Side-chain swaps in a nanobody against a helix-turn-helix protein

The target is a DNA-binding, helix-turn-helix domain protein from metagenomes, possibly one domain of a longer chain.

Target sequence: MTDEVKITRQRGGNHHPLSVRLFILEHLESVGEDYIASMHRAFKDALDRVALEKGRRRRYHKPRYHSFEVKVNMLAREGLVEFTGREEESDRHQFDNWPVKPLRRYYRLK

Starting nanobody, numbered sequentially along the chain: QVQLQESGGGLVQAGGSLRLSCAASGNTFNILSMGWYRQAPGKEREFVAAIYYNGNTRYADSVKGRFTISRDNAKNTVYLQMNSLKPEDTAVYYCASLFGRYWGQGTQVTVSS

Backbone model:
Amino acid sequence: MTDEVKITRQRGGNHHPLSVRLFILEHLESVGEDYIASMHRAFKDALDRVALEKGRRRRYHKPRYHSFEVKVNMLAREGLVEFTGREEESDRHQFDNWPVKPLRRYYRLK
Amino acid sequence: QVQLQESGGGLVQAGGSLRLSCAASGNTFNILSMGWYRQAPGKEREFVAAIYYNGNTRYADSVKGRFTISRDNAKNTVYLQMNSLKPEDTAVYYCASLFGRYWGQGTQVTVSS
């Protein structure tokens, strides 16, 4: 329902041309391992670079974190990426009074 | 569809230089990272160099220090500068999208001793 409907309605819009799946694979190939929030930031930066290089006046619509996270989890279920076993506490608190820092879970190409 | 077109191959003396170009046209949406591969007669195709979407580069050990990959994202073109060429570099050179989805037709590089 969602992806097929959006594809048929994306003609002429500001939806991005990059494959999220292909990006995750190429990104992990280039850096070795990374955690989901970092890959999400890199994808959004890549979209901005592509828009600039194509001379577009408008930025592409960017996926939200959860939508991006779903793609990483799908690749893991398919056996194309895997959790490395490495976890780190986040360097920052997104919410200053939060009692536990979020964990960064690292993935790599399998 | 994406089309990749190599140019810049030819005959060169050992120690010389060539610059290969790979222009991408058509729907380039899936070309985030690019690479060069080569195949000498009777040998398997081998990796030469890659440039990733983020600017990181990677080289086969046999060409490190002699070859340089670069790209002009505005022109959808990737270059391979080949210096200090050796007869062992003789091969058909192919540009390709990373993971091999799209390939160029190849350009012959011949290095004479």

All structures and outcomes here are computed predictions, and none has been confirmed by experiment.

Trial 1. Problem: Would swapping threonine 28 to aspartate and phenylalanine 29 to tyrosine, in the binder's CDR1, give better or worse predicted binding than the start? Solution: Neither; about the same. Neither original residue holds a steady contact. Asp28 makes none either, and Tyr29 only grazes target Pro17. Binder Tyr53 adds a backbone hydrogen bond to target Arg49, without evident benefit. The start remains the running best.

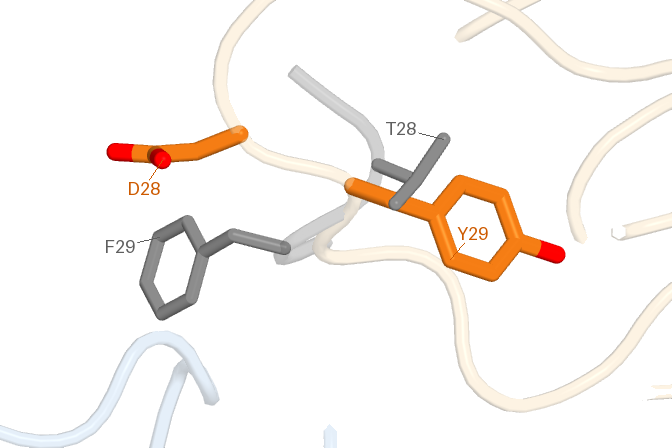
Threonine 28 to aspartate and phenylalanine 29 to tyrosine, with old side chains gray and new ones orange; target residues, blue in other close-ups, are too distant to draw. The close-ups each come from a single predicted structure, whose polar contacts are dashed; the text counts only contacts that most of the models share.

Trial 2. Problem: How does predicted binding shift, if at all, with tyrosine 52 to arginine in CDR2? Solution: It shifts sharply downward. Tyr52 lies against Glu29 and Ser30 on a target helix, while the arginine variant cannot be placed reliably. A flat ring may suit this surface better than a flexible cation, despite the nearby acid. Tyr52 stays.

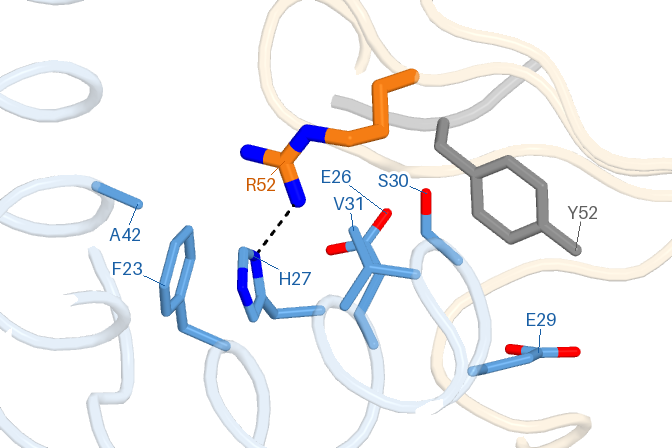
Tyrosine 52 to arginine, with target residues including Glu26, Glu29 and Ser30.

Trial 3. Problem: Say whether phenylalanine 99 to arginine, in CDR3, raises predicted binding. Solution: It does, greatly. Phe99 rests on target Leu22, Leu25 and Glu26. Arg99 still meets both leucines, and adds a hydrogen bond to the Leu25 backbone and a salt bridge with target Glu29. Its hydrocarbon stem and charged tip seem well matched to a patch where leucines border acids. The swap enters the running best.

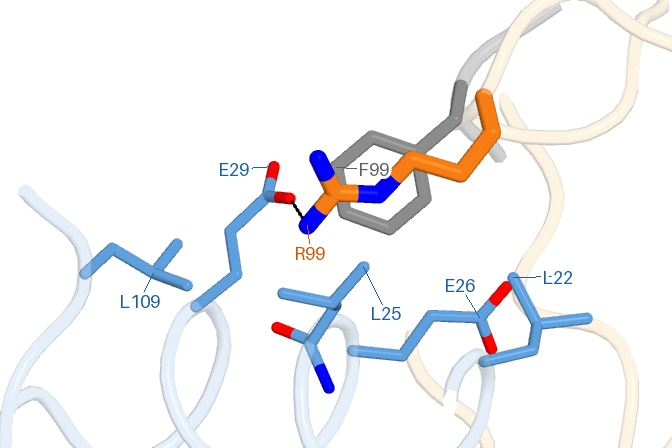
Phenylalanine 99 to arginine, with target Leu22, Leu25, Glu26 and Glu29.

Trial 4. Problem: Is asparagine 30 to serine, in CDR1, predicted to bind better or worse than the running best? Solution: Worse. Asn30 has no lasting contact, whereas Ser30 hydrogen-bonds to target Glu53. The contacts do not explain the loss, but they show that an extra hydrogen bond need not help. Asn30 is retained.

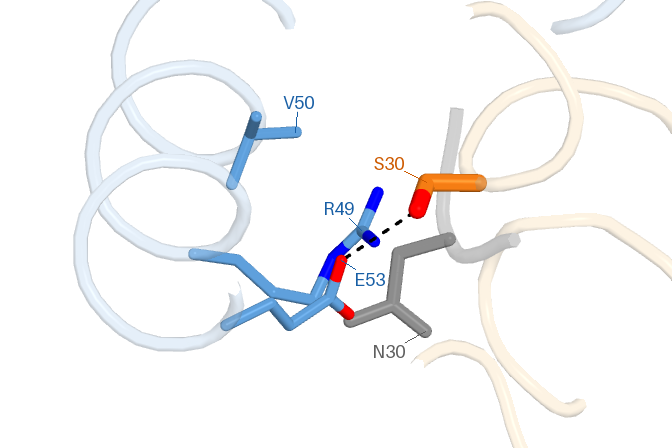
Asparagine 30 to serine, with target Arg49, Val50 and Glu53.

Trial 5. Problem: What happens to modelled binding with phenylalanine 29 to serine in CDR1 plus glycine 100 to alanine in CDR3? Solution: It shifts upward. Neither old residue engages the target steadily. Ser29 now touches target Pro17 and hydrogen-bonds to target Lys54, while Ala100 brushes target Leu22, against which binder Arg99 stops packing. Binder Asn30 gains contact with target Leu18 and a hydrogen bond to the Pro17 backbone. CDR1 may sit closer with the smaller residue, but neither swap can be credited alone. Both carry forward.

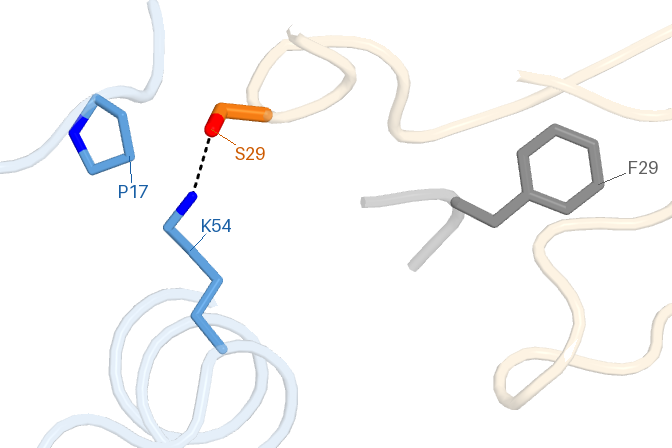
Phenylalanine 29 to serine, with target Pro17 and Lys54.

Trial 6. Problem: Say whether tyrosine 53 to valine with arginine 58 to lysine, both in CDR2, raises predicted binding. Solution: It doesn't; it lowers it greatly. Tyr53 packs against target Phe23, His27 and Ala46 and hydrogen-bonds to His27, whereas Val53 merely skims target Arg49. Lys58 trades a salt bridge with target Glu29 for a hydrogen bond to its backbone and contact with target Ser30. Binder Asn30 also loses its hold on target Pro17 and Leu18. Either swap could contribute, and both are dropped.

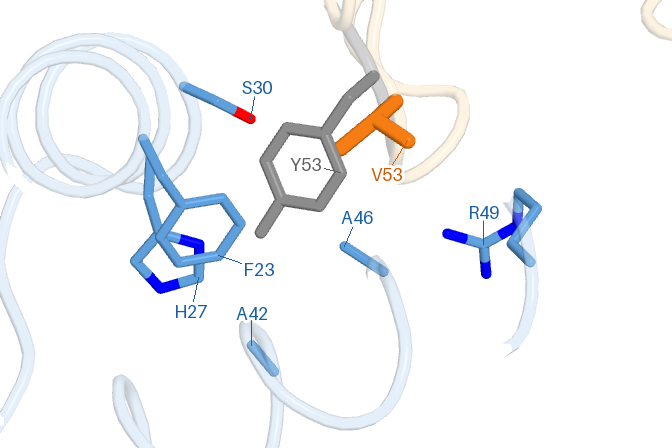
Tyrosine 53 to valine, with target residues including Phe23, His27, Ala46 and Arg49.

Trial 7. Problem: Would serine 33 to alanine, in CDR1, be expected to bind better or worse than the running best? Solution: Neither; about the same. Ser33 hydrogen-bonds to target Glu26 through side chain and backbone, while Ala33 hardly reaches it. Binder Leu32 moves from target Leu18 onto Leu22 and Glu26, and binder Arg99 gains a backbone hydrogen bond to Glu26. These adjustments may make up for the missing hydroxyl. The running best keeps serine.

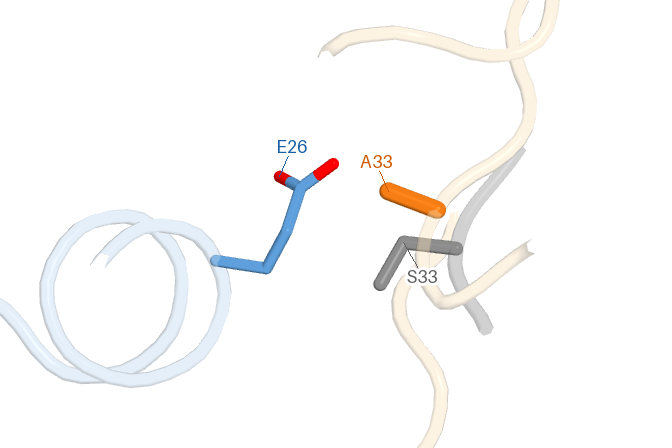
Serine 33 to alanine, with target Glu26.

Trial 8. Problem: How does predicted binding shift, if at all, with asparagine 30 to histidine and tyrosine 53 to isoleucine? Solution: It shifts far downward. Asn30 hydrogen-bonds to the backbone of target Pro17 and Ser19 and leans on Leu18; His30 only grazes Pro17. Ile53 retains target Phe23 and Ala46 and makes a backbone hydrogen bond to Arg49, but loses His27. With polar contacts lost at both positions, the blame cannot be divided. Neither swap is kept.

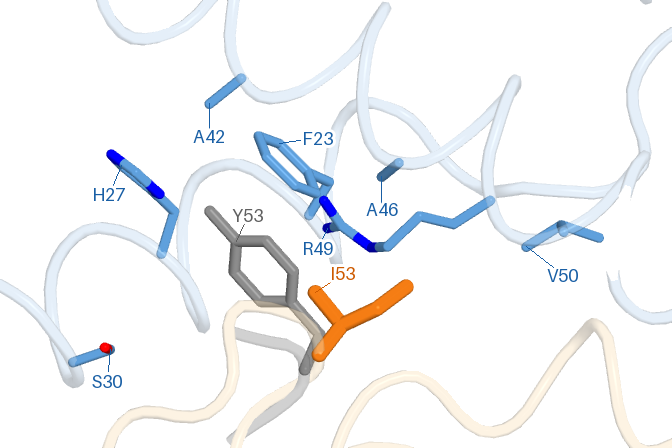
Tyrosine 53 to isoleucine, with target residues including Phe23, His27, Ala46 and Arg49.

Trial 9. Problem: Say whether leucine 98 to asparagine, in CDR3, raises modelled binding. Solution: It does. Leu98 has only glancing contact with target Glu26 and Glu29, whereas Asn98 settles against target Leu22. Binder Leu32 gains packing with target Leu22 and Glu26, and binder Asn56 with target Ser30, although binder Ser29 and Asn30 give up contacts around target Pro17 and Lys54. Removing a greasy side chain from beside two acids may let the binder sit better on the helix. Asn98 joins the running best.

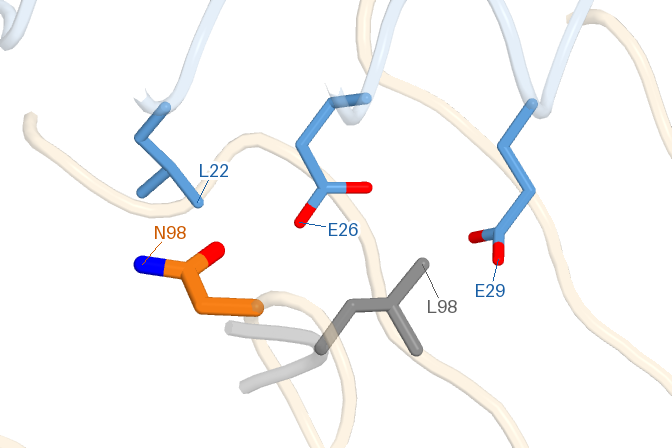
Leucine 98 to asparagine, with target Leu22, Glu26 and Glu29.

Trial 10. Problem: Is arginine 58 to proline predicted to bind better or worse than the running best? Solution: Worse. Arg58 lies against target Glu29, while Pro58 makes no stable contact, and binder Asn56 stops packing against target Ser30. Binder Ser29 regains target Pro17 and Lys54, evidently without making up the loss. Proline removes a positive charge near an acid and may also strain the backbone. Arg58 stays.

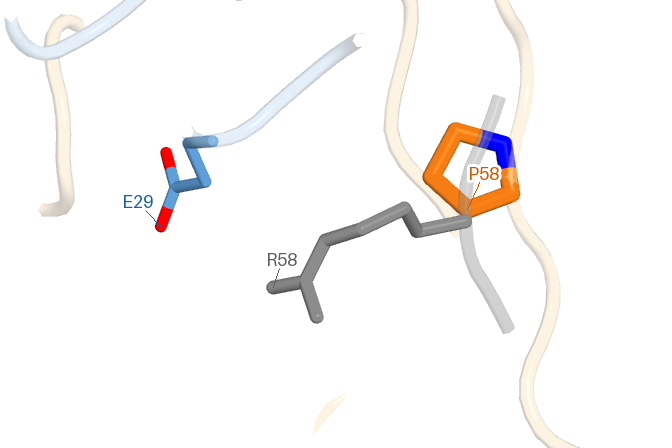
Arginine 58 to proline, with target Glu29.

Trial 11. Problem: Which way, if any, does expected binding move with serine 33 to glutamate? Solution: Steeply downward. Ser33 hydrogen-bonds to target Glu26, and the glutamate variant yields no dependable pose. A larger, negative side chain facing that acid probably brings both crowding and repulsion. The swap is discarded.

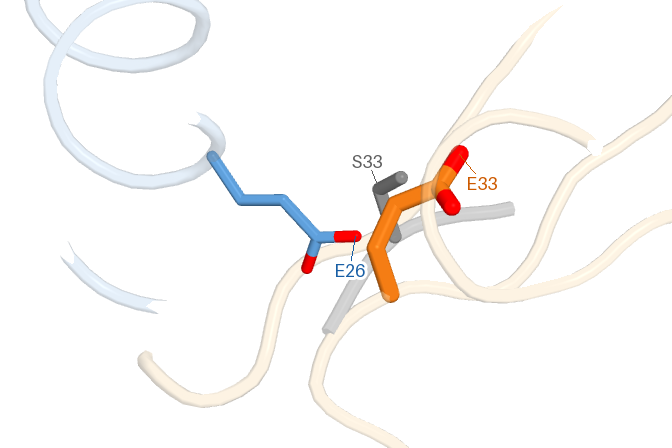
Serine 33 to glutamate, with target Glu26.

Trial 12. Problem: Say whether tyrosine 53 to methionine raises predicted binding. Solution: It doesn't; it lowers it. Met53 keeps target Ala46 and forms a backbone hydrogen bond to Arg49, but lacks the tyrosine's contacts with Phe23 and His27. Binder Asn56 also loses its packing against target Ser30. This lone swap suggests that hydrophobic bulk cannot replace a ring that also hydrogen-bonds, consistent with the valine and isoleucine trials. Tyr53 remains.

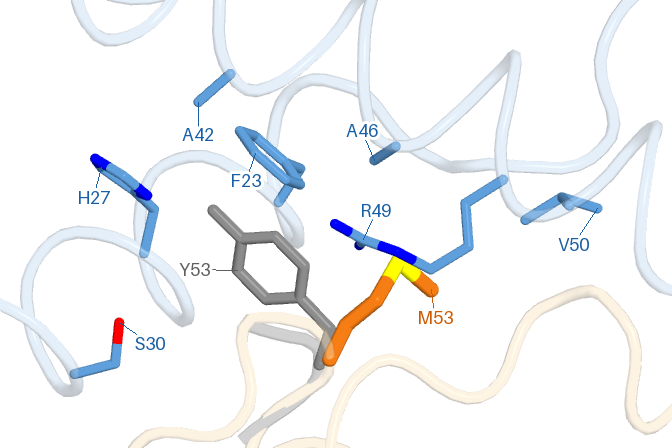
Tyrosine 53 to methionine, with target residues including Phe23, His27, Ala46 and Arg49.

Trial 13. Problem: Would asparagine 30 to valine in CDR1, with asparagine 54 to histidine in CDR2, give better or worse predicted binding than the running best? Solution: Much worse. Val30 brushes target Pro17 and Leu18 just as Asn30 now does, and His54 preserves the hydrogen bond to target Ser30. However, binder Tyr53 no longer packs against target His27. The bulkier histidine might displace its neighbor, but the paired swaps leave the cause uncertain. Both are dropped.

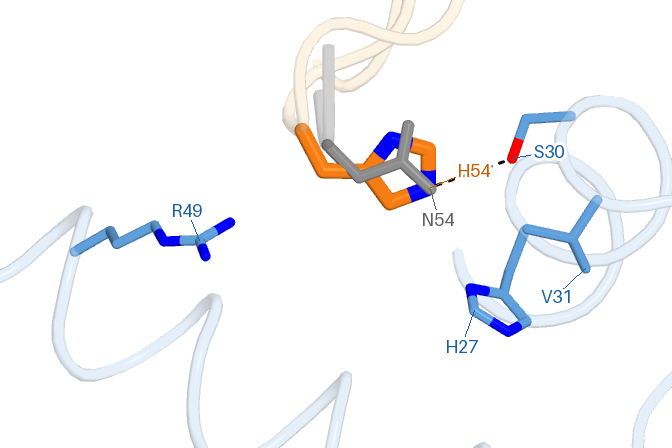
Asparagine 54 to histidine, with target His27, Ser30, Val31 and Arg49.

Trial 14. Problem: How does modelled binding shift, if at all, with leucine 32 to lysine in CDR1? Solution: It shifts strongly downward. Leu32 nestles among target Leu18, Leu22, Phe23 and Glu26, and with lysine the complex cannot be modelled confidently. Burying a charge in this mostly hydrophobic patch probably costs more than Glu26 could repay. Leu32 is kept.

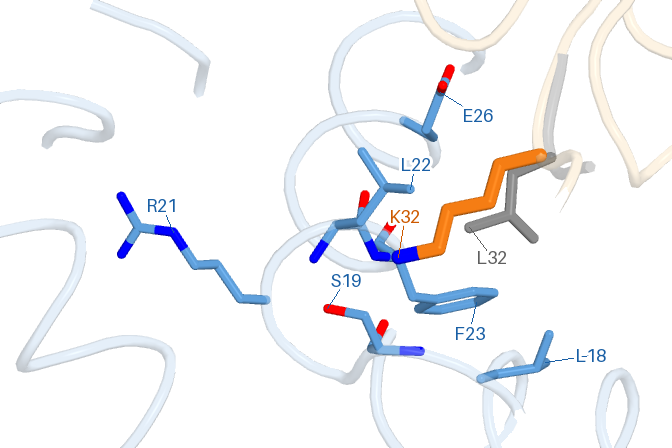
Leucine 32 to lysine, with target residues including Leu18, Leu22, Phe23 and Glu26.

Trial 15. Problem: Say whether asparagine 30 to methionine raises predicted binding. Solution: It doesn't; binding is essentially flat. Both side chains only skim Pro17 and Leu18 in a target loop, so the added hydrophobic surface seems to find little to cover. The running best is unchanged.

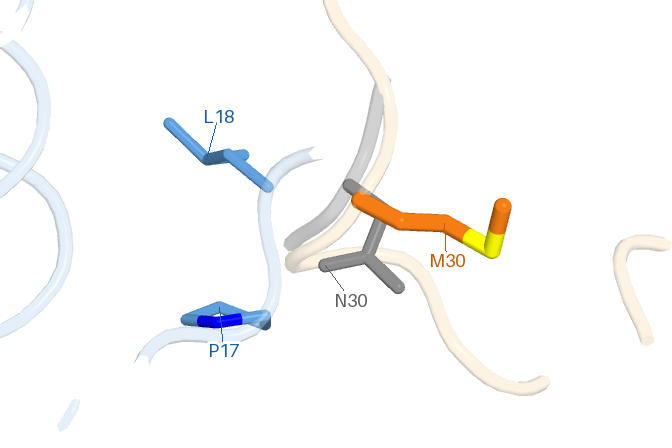
Asparagine 30 to methionine, with target Pro17 and Leu18.

Trial 16. Problem: Is serine 33 to asparagine expected to bind better or worse than the running best? Solution: Worse. Asn33 keeps the hydrogen bond to target Glu26 and also presses against it, while binder Ser29 and Asn30 pick up contacts with target Pro17 and Ser19. No lost contact explains the decline. Since alanine is tolerated and glutamate is not, space here may be tight. Ser33 stays.

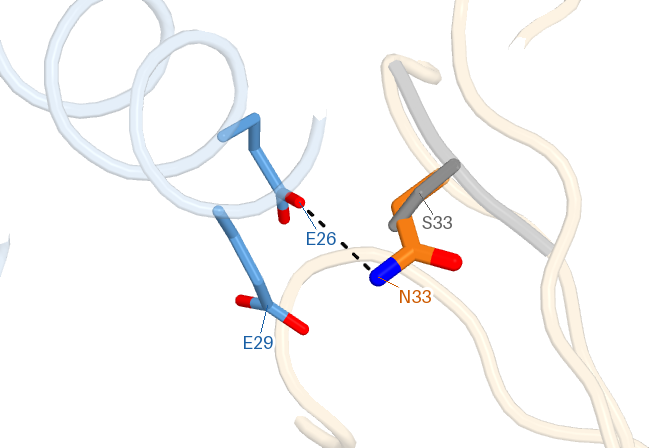
Serine 33 to asparagine, with target Glu26 and Glu29.

The best design overall comes from trial 9 and carries phenylalanine 29 to serine, leucine 98 to asparagine, phenylalanine 99 to arginine and glycine 100 to alanine. It is predicted to bind far better than the start, with a confidently modelled interface.

Final sequence: QVQLQESGGGLVQAGGSLRLSCAASGNTSNILSMGWYRQAPGKEREFVAAIYYNGNTRYADSVKGRFTISRDNAKNTVYLQMNSLKPEDTAVYYCASNRARYWGQGTQVTVSS

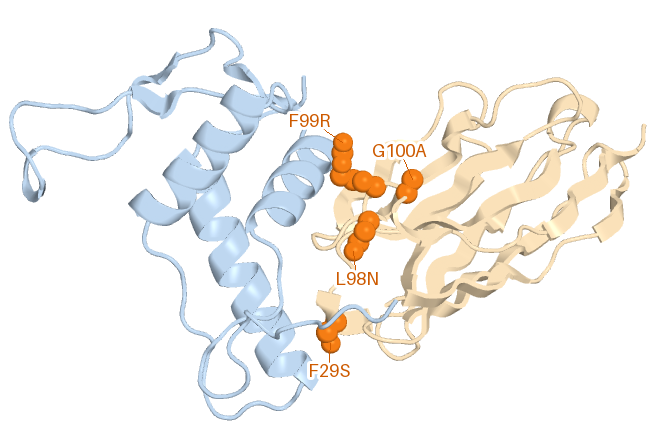
The final complex, with the target pale blue, the binder pale orange and side chains that differ from the start as orange spheres.

The predictions favor a binder that covers the target helix from Leu22 to Ser30, matching its hydrophobic and acidic parts. In CDR3, they favor arginine at 99, lying along target Leu22, Leu25 and Glu26 and pairing with Glu29, and asparagine over leucine at 98. In CDR1, they favor hydrophobic leucine at 32 against target Leu18, Leu22 and Phe23, and a small serine or alanine at 33 facing Glu26. Binder Ser29 and Ala100 are supported only as a pair.

In CDR2, the predictions favor tyrosine at 52 against target Glu29 and Ser30, tyrosine at 53 spanning target Phe23, His27 and Ala46, and arginine at 58 beside target Glu29. Binder Asn54 and Asn56 hydrogen-bond to target Ser30, though neither is tested alone.

The predictions disfavor lysine at binder position 32, larger or acidic residues at 33, arginine at 52, loss of the ring at 53, proline at 58 and serine at 30. Positive charge appears useful where it can reach an acid without displacing a well-packed residue, and extra contacts at the edge of the site do not reliably improve predicted binding.